Biochemist: The target is a bacterial bleomycin resistance protein: MKFHKLTPNLLVGDITASIDFYCNVLGFQQMMTVPETPPFDWAMLQHGEVMVMLQSRQSLGDELPELQALPGGGALLLYINVDDVDGLYAAVKDKMPVRKGLEETFYGMREFSVTDPDGFLLTFAQETRQT

The starting antibody Fv, numbered sequentially along each chain, is: VH: QVQLLESGGKLVKPGGSLRLSCAASGFTVGYFPMIWIRQAPGKGLEWISYISPSVDLTIYADSLMGRFTISRDNAKNSLYLQMNSLRTEDTAVYYCARRLLFLQQLLSGEDNSDHWGQGTLVTVSS VL: DIVMTQSPLSLPVTPGEPASISCRSSQSVGSSGISDRLEWYLQKPGQSPQLLIYLASYRASGVPDRFSGSGSGTDFTLKISRVEAEDAGVYYCMQSRGGRYTFGGGTKVEIK

Backbone model:
């Protein structure tokens, strides 16, 4: 048995703000929403091979009442490999504060981090290894 | 194939107790919200209770709170309804049903057209 | 609890004619930033209920396009553009907001 894809579905408080962050700050493309016009329950966003889904607290909480009182964000960090981490950093740092600036790590990655509107952590990384 | 099979319905005197069972096949009962619904003879549908996936959050219709208890046994892939202090008004066909979360519906193309069980008749009569 | 009120209670219809069923909720089931958690079911005599419409307007798998749902907030409508003999039965609306479910009282559709 082989797993093929992982697509996180993030619980968000203000889905419009989250769509704006992922699309206009991080460059994701909005692929689908339900309903097609605001206000939205759910959205699917894509950047290259990476997909993220967002579901509003109201929509998810209405079907799973045990989640209504949970805080947004949490103990989740998304580690995302990218082709041009320096270009992305330059674009992001001009639009909002970064959580952790661009640096090279001991494990051979050049990376930086941001926090999304709900507190989910995103680290964008590119290999620095030379042949 | 998804199937739900209710059992345990029978004739019971007022004030008695009865446990209904719902055996699930074709899916894992703990991954979905599950509900009980009843229909008295010649009457409409009435929701009874809800149990959340994976955790033991339970919700009951206001008129039935305190008399009925929903539970799940993941090892037997089964849902239960414990009914106490039965009244003649509890006479009905009892159905269990699986609910799909929004994301499950969207990604699978399935909807809540999954069959309810055929039901099990509870008759409360002296 | 949210009360769901259906009208009419009984609806005789000539085959080929349109039919319209109303469902009204005592509280919003989705307005103000959430989708309407409203479903329509058909129960044919001797059968379990079958889903026709979910999220107020989406047709369930295998449901003919003569069925359509509309409305938002507190007022919802199920329409059958051309009623057929197999459409006879009792129609129920249902809301499922917050894990609490409430059915309408039902509308019996009879084919004349």
């Amino acid at each position: 048995m082989k797993f093929h894809k992982l697509t996180p579905n993030l619980l968000v408080g203000d889905i419009t703000a989250s769509i704006d962050f992922y699309c206009n700050v991080l460059g994701f493309q909005q692929m689908m929403t339900v309903p097609e016009t605001p206000p939205f329950d759910w959205a699917m966003l894509q950047h290259g091979e990476v997909m993220v889904m967002l579901q509003s607290r109201q929509s998810l909480g209405d079907e799973l009442p045990e989640l209504q009182a949970l805080p947004g964000g949490g103990a989740l960090l998304l580690y995302i490999n990218v082709d041009d981490v320096d270009g992305l950093y330059a674009a992001v740092k001009d639009k909002m504060p970064v959580r952790k600036g661009l640096e090279e790590t001991f494990y051979g990655m050049r990376e930086f981090s941001v926090t999304d509107p709900d507190g989910f952590l995103l680290t964008f990384a590119q290999e620095t290894r030379q042949t | 194939q998804v199937q739900l099979l209710e059992s345990g319905g029978k004739l019971v005197k007022p004030g008695g107790s009865l446990r209904l069972s719902c055996a699930a096949s074709g899916f894992t009962v703990g991954y979905f919200p599950m509900i009980w619904i009843r229909q008295a003879p010649g009457k409409g549908l009435e929701w009874i209770s809800y149990i959340s996936p994976s955790v033991d959050l339970t919700i009951y219709a206001d008129s039935l709170m305190g008399r009925f208890t929903i539970s799940r046994d993941n090892a037997k892939n089964s849902l239960y309804l414990q009914m106490n202090s039965l009244r003649t008004e509890d006479t009905a066909v009892y159905y269990c049903a699986r609910r799909l979360l929004f994301l499950q519906q969207l990604l699978s193309g399935e909807d809540n057209s999954d069959h309810w069980g055929q039901g099990t008749l509870v008759t409360v009569s002296s | 609890d949210i009360v769901m009120t259906q009208s009419p209670l009984s609806l005789p219809v000539t085959p080929g004619e349109p039919a319209s069923i109303s469902c009204r909720s005592s509280q919003s089931v989705g307005s103000s930033g959430i989708s309407d958690r409203l479903e329509w079911y058909l129960q044919k005599p001797g059968q379990s209920p079958q889903l026709l419409i979910y999220l107020a307007s989406y047709r369930a798998s295998g449901v003919p396009d003569r069925f359509s749902g509309s409305g938002s907030g507190t007022d919802f409508t199920l329409k059958i553009s051309r009623v057929e003999a197999e459409d006879a039965g009792v129609y129920y609306c249902m809301q499922s907001r917050g894990g609490r479910y409430t059915f309408g009282g039902g509308t019996k559709v009879e084919i004349k």

Structural biologist: The structures and binding effects here are model predictions, so experiments might show something different.

Biochemist: After heavy-chain I59L and light-chain Y58A, does binding go down?

Structural biologist: No, it is predicted to stay level, so the starting design remains the running best. The leucine only brushes target P65, where isoleucine packed, and the alanine gives up faint contacts with target V34 and P35.

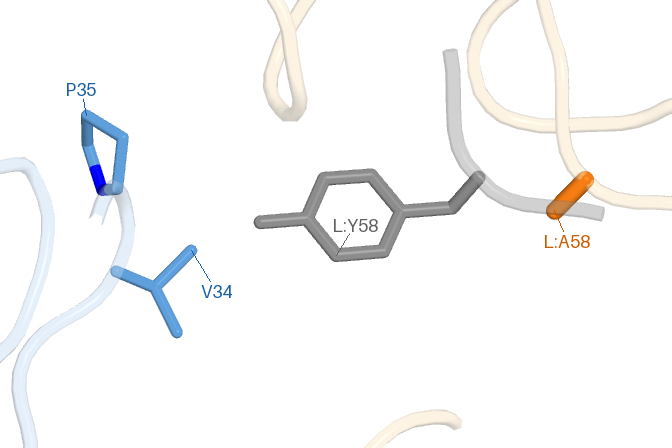
Light-chain Y58A beside target V34 and P35, with the old side chain gray, the new one orange and target residues blue. Throughout, dashed lines are the polar contacts of just the one model drawn; the description keeps to bonds found in a majority of the models.

Biochemist: What consequence do heavy-chain L101K and light-chain R97N have?

Structural biologist: Essentially none for predicted binding, and neither is kept. The leucine's packing against target E63 and L64 fades, and the arginine's salt bridge to target D62 disappears. The contacts don't explain why this is tolerated.

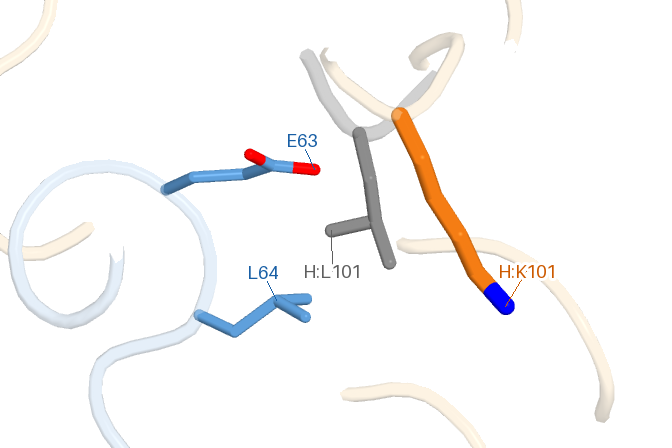
Heavy-chain L101K beside target E63 and L64.

Biochemist: Up, down or flat for light-chain G33S?

Structural biologist: Up, in the prediction, making it the running best. Like glycine, serine only grazes the target around P39 and D41, so the effect may be indirect. Light-chain D36 gains a hydrogen bond to target S59, although it also approaches the like-charged target D41, and other polar contacts are lost.

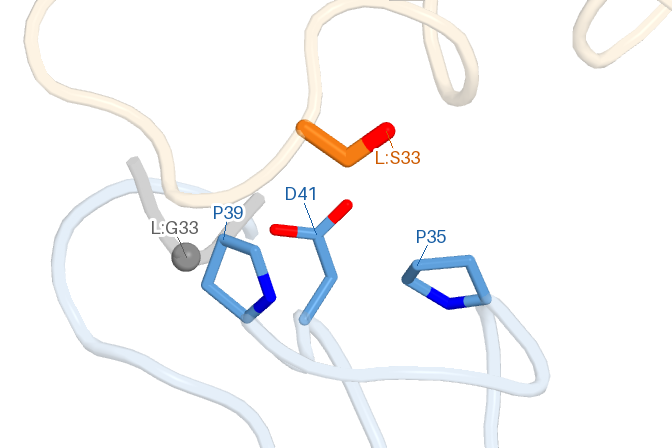
Light-chain G33S near target P35, P39 and D41, with the old binder laid onto the new pose.

Biochemist: Does heavy-chain P53G lower binding?

Structural biologist: No, modelled binding holds steady, and the running best stays. Proline's packing against target L64 gives way to a glancing contact with E66. Light-chain S35 and R37 regain polar contacts, which may compensate.

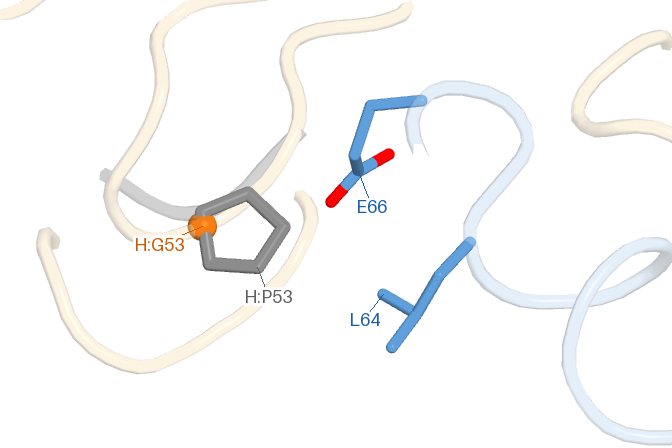
Heavy-chain P53G beside target L64 and E66.

Biochemist: What do heavy-chain L57F and light-chain G98K do?

Structural biologist: Computed binding is about unchanged, so neither carries forward. Phenylalanine rests on target P65 and E66 as leucine did. Lysine keeps glycine's hydrogen bond to target D62, which joins the two backbones and needs no side chain.

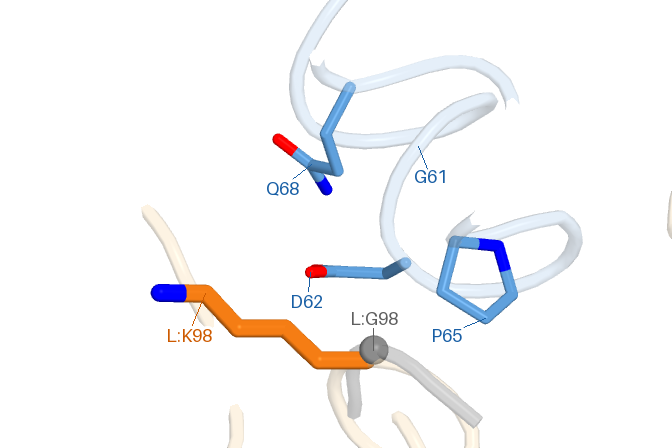
Light-chain G98K with target G61, D62, P65 and Q68.

Biochemist: Is the heavy-chain F102E variant up, down or flat?

Structural biologist: Far down, by prediction, and it is dropped. Phenylalanine lay against target V34 and W42, its backbone hydrogen bonded to E63. A carboxylate probably suits that greasy patch with its acidic neighbor poorly, but the variant has no reliable pose to inspect.

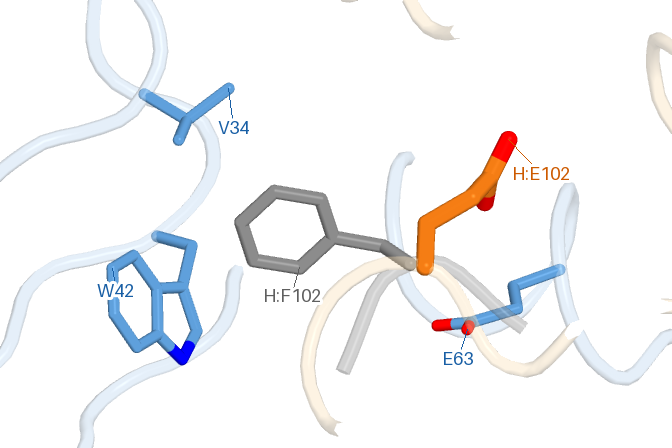
Heavy-chain F102E with target V34, W42 and E63.

Biochemist: Does binding fall with light-chain G30S, S33V, R97Y and G99M?

Structural biologist: Yes, it is predicted to fall steeply, so none is kept. The arginine packed against target D62, and light-chain G99 bonded to that residue's backbone. Disturbing them may matter, but the new pose is uncertain and no mutation can be singled out.

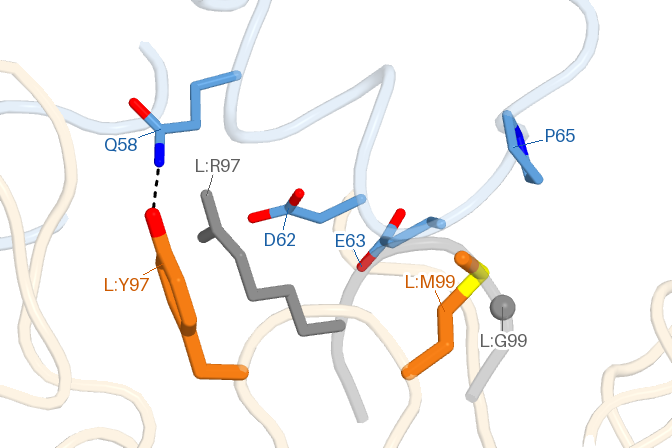
Light-chain G99M and R97Y with target Q58, D62, E63 and P65.

Biochemist: What follows from heavy-chain S52G, P53G and Q105R with light-chain D36N?

Structural biologist: Predicted binding becomes much stronger, and this is now the running best. The pose shifts: heavy-chain Y50 and the backbone of heavy-chain G53 hydrogen bond to target E66, while heavy-chain P33 meets target L64. Neither the arginine nor the asparagine makes steady contact. Removing an acid near target D41 may relieve repulsion, and the glycines may let their loop settle, but the credit can't be divided. Heavy-chain P53G alone was neutral.

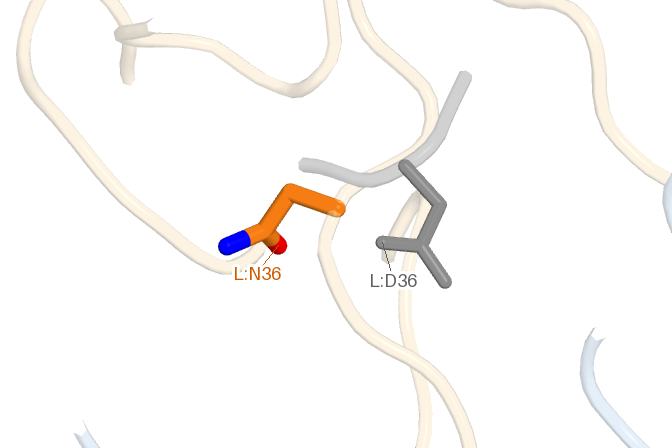
Light-chain D36N, with the old binder laid onto the new pose and no target residue close enough to draw.

Biochemist: After heavy-chain G53N and light-chain S35Y, does binding drop?

Structural biologist: Yes, sharply in the model, so the running best stands. Both backbone hydrogen bonds survive, but tyrosine loses serine's side-chain bond to target D41 and its packing against P35. A small hydroxyl may fit better there, though the asparagine could also contribute.

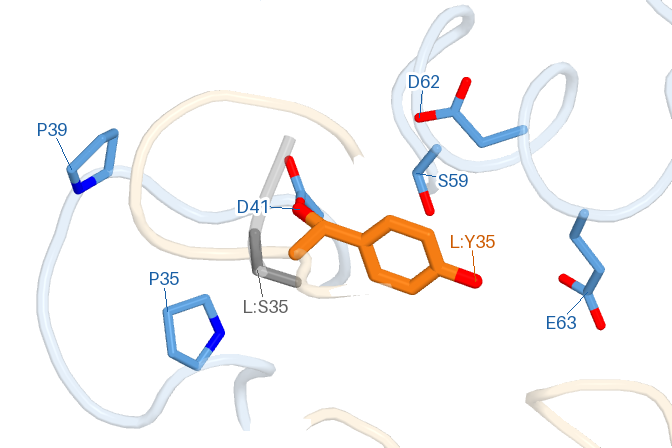
Light-chain S35Y with target residues including P35, P39 and D41.

Biochemist: Up, down or flat for heavy-chain F102K?

Structural biologist: Far down in the prediction, and it is discarded. Phenylalanine contacted target V34, D41, W42 and E63, whereas the lysine variant can't be placed with confidence. Since both charges fare badly, this spot seems to want a hydrophobic side chain.

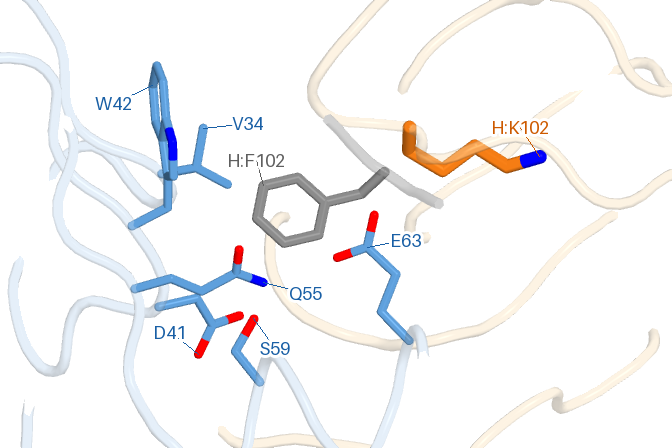
Heavy-chain F102K with target residues including V34, D41, W42 and E63.

Biochemist: How do heavy-chain G52D and L57I affect binding?

Structural biologist: It is expected to be much weaker, so neither stays. Aspartate sits near target E66, plausibly repelling it, and heavy-chain Y50 loses its hydrogen bond there. Isoleucine also lacks leucine's contact with target P65.

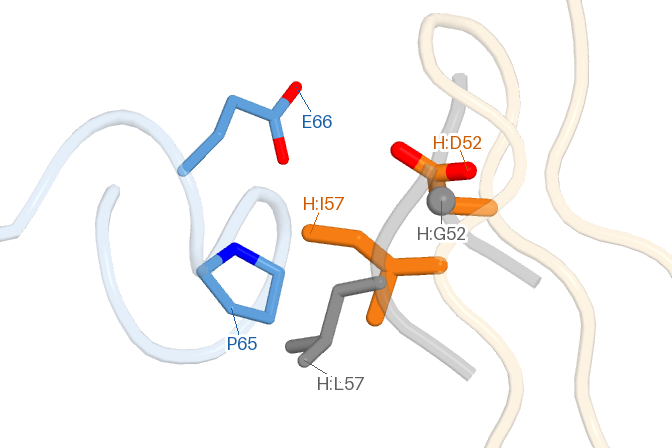
Heavy-chain L57I and G52D beside target P65 and E66.

Biochemist: Which way does binding move with heavy-chain G53D and light-chain S35D?

Structural biologist: Far down, as computed, leaving the running best unchanged. The heavy-chain aspartate keeps the backbone bond to target E66 but brings like charges together. The light-chain aspartate loses serine's hold on target D41, and light-chain R37 loses its salt bridges to target D41 and D62. Repulsion could be acting at both sites.

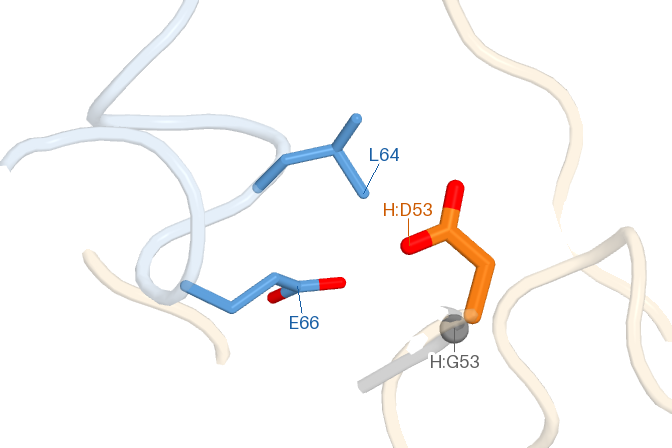
Heavy-chain G53D beside target L64 and E66.

Biochemist: Does heavy-chain F102I with light-chain S31D, S35G and G98N reduce binding?

Structural biologist: Yes, the predicted loss is large, and all are set aside. Backbone bonds to target E63, D41 and D62 persist, but isoleucine lacks the ring's packing and glycine lacks serine's hydroxyl bond to target D41. Either loss could matter.

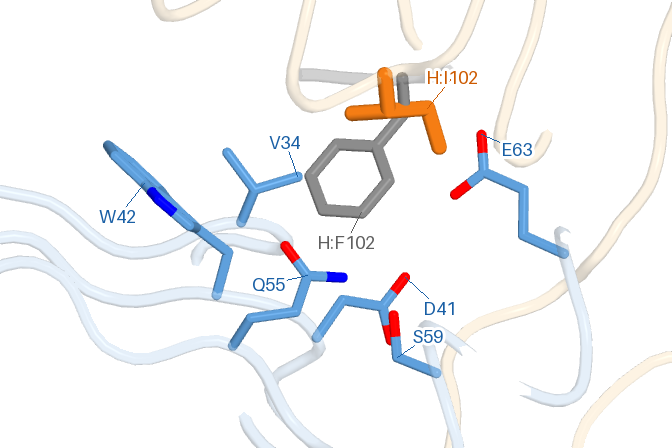
Heavy-chain F102I with target residues including V34, D41, W42 and E63.

Biochemist: What is the effect of heavy-chain L100Y and F102Y?

Structural biologist: Modelled binding weakens, so neither is adopted. Heavy-chain residue 100 still only skims target E63. Heavy-chain Y102 hydrogen bonds to target D41 but no longer packs against V34 and W42, possibly a poor exchange.

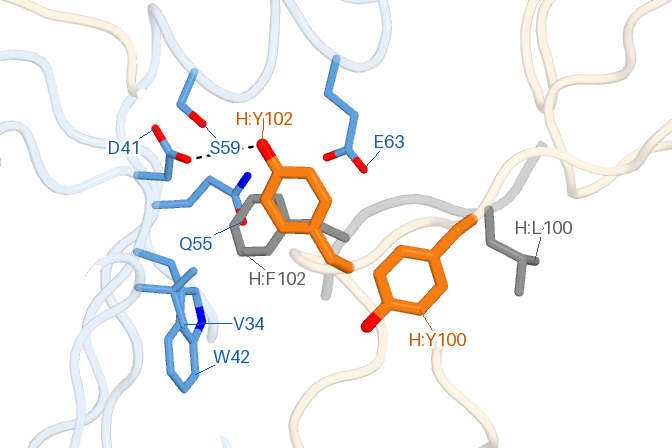
Heavy-chain F102Y and L100Y with target residues including V34, D41, W42 and E63.

Biochemist: Up, down or flat for heavy-chain L101P with light-chain G98K?

Structural biologist: Up, by prediction, and both join the running best. Proline keeps leucine's contact with target L64, gives up E63 and may stiffen the loop. Lysine retains the backbone-to-backbone bond with target D62 and now packs against it, as does light-chain R97. That lysine appeared in an earlier neutral variant, so it may depend on context, or the proline may be responsible.

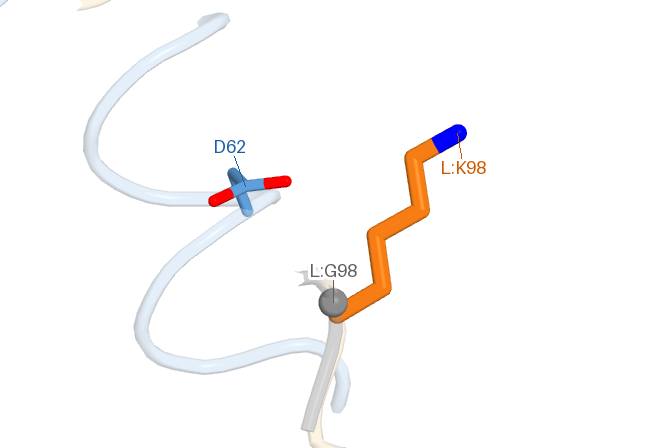
Light-chain G98K beside target D62.

Biochemist: Does binding decline with heavy-chain G53Y and L106Y plus light-chain S31G and S35K?

Structural biologist: Yes, predicted binding declines greatly, and none is retained. The tyrosines add packing, at target E66 and L67 and at M32 and V34 respectively. However, lysine loses serine's contacts with target P35 and D41, and its loop lets go of target Q58 and S59, which may outweigh those additions.

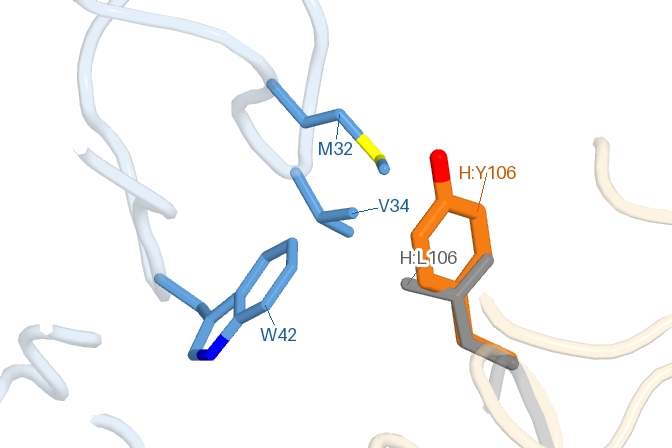
Heavy-chain L106Y with target M32, V34 and W42.

Biochemist: Which design is best overall?

Structural biologist: The one carrying heavy-chain S52G, P53G, L101P and Q105R with light-chain G33S, D36N and G98K. It is predicted to bind far better than the start, with a confidently modelled interface: VH: QVQLLESGGKLVKPGGSLRLSCAASGFTVGYFPMIWIRQAPGKGLEWISYIGGSVDLTIYADSLMGRFTISRDNAKNSLYLQMNSLRTEDTAVYYCARRLPFLQRLLSGEDNSDHWGQGTLVTVSS VL: DIVMTQSPLSLPVTPGEPASISCRSSQSVGSSSISNRLEWYLQKPGQSPQLLIYLASYRASGVPDRFSGSGSGTDFTLKISRVEAEDAGVYYCMQSRKGRYTFGGGTKVEIK

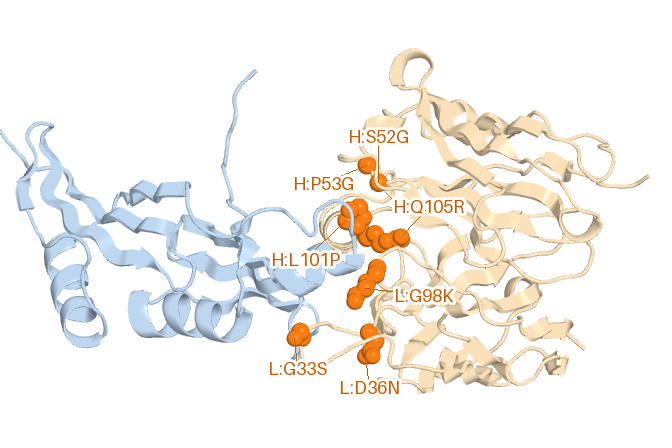
The final complex, with the target pale blue, the binder pale orange and side chains that differ from the start as orange spheres.

Biochemist: What does this target want from a binder?

Structural biologist: The predictions favor a hydrophobic center, with heavy-chain F102 against target V34 and W42, and heavy-chain L103, L106 and L107 also on that tryptophan. Beside it, heavy-chain P33 and P101 cover target L64, while heavy-chain Y50 and L57 cover target P65 and E66, with glycines at heavy-chain 52 and 53.

The target's acids are met by hydrogen bond donors and positive charges: light-chain S35 and R37 at target D41, and light-chain R37, R97 and K98 at target D62.

The predictions disfavor either charge at heavy-chain 102. They also argue against placing acids beside target D41 or E66 and against replacing light-chain S35, although those lessons come only from combined mutations.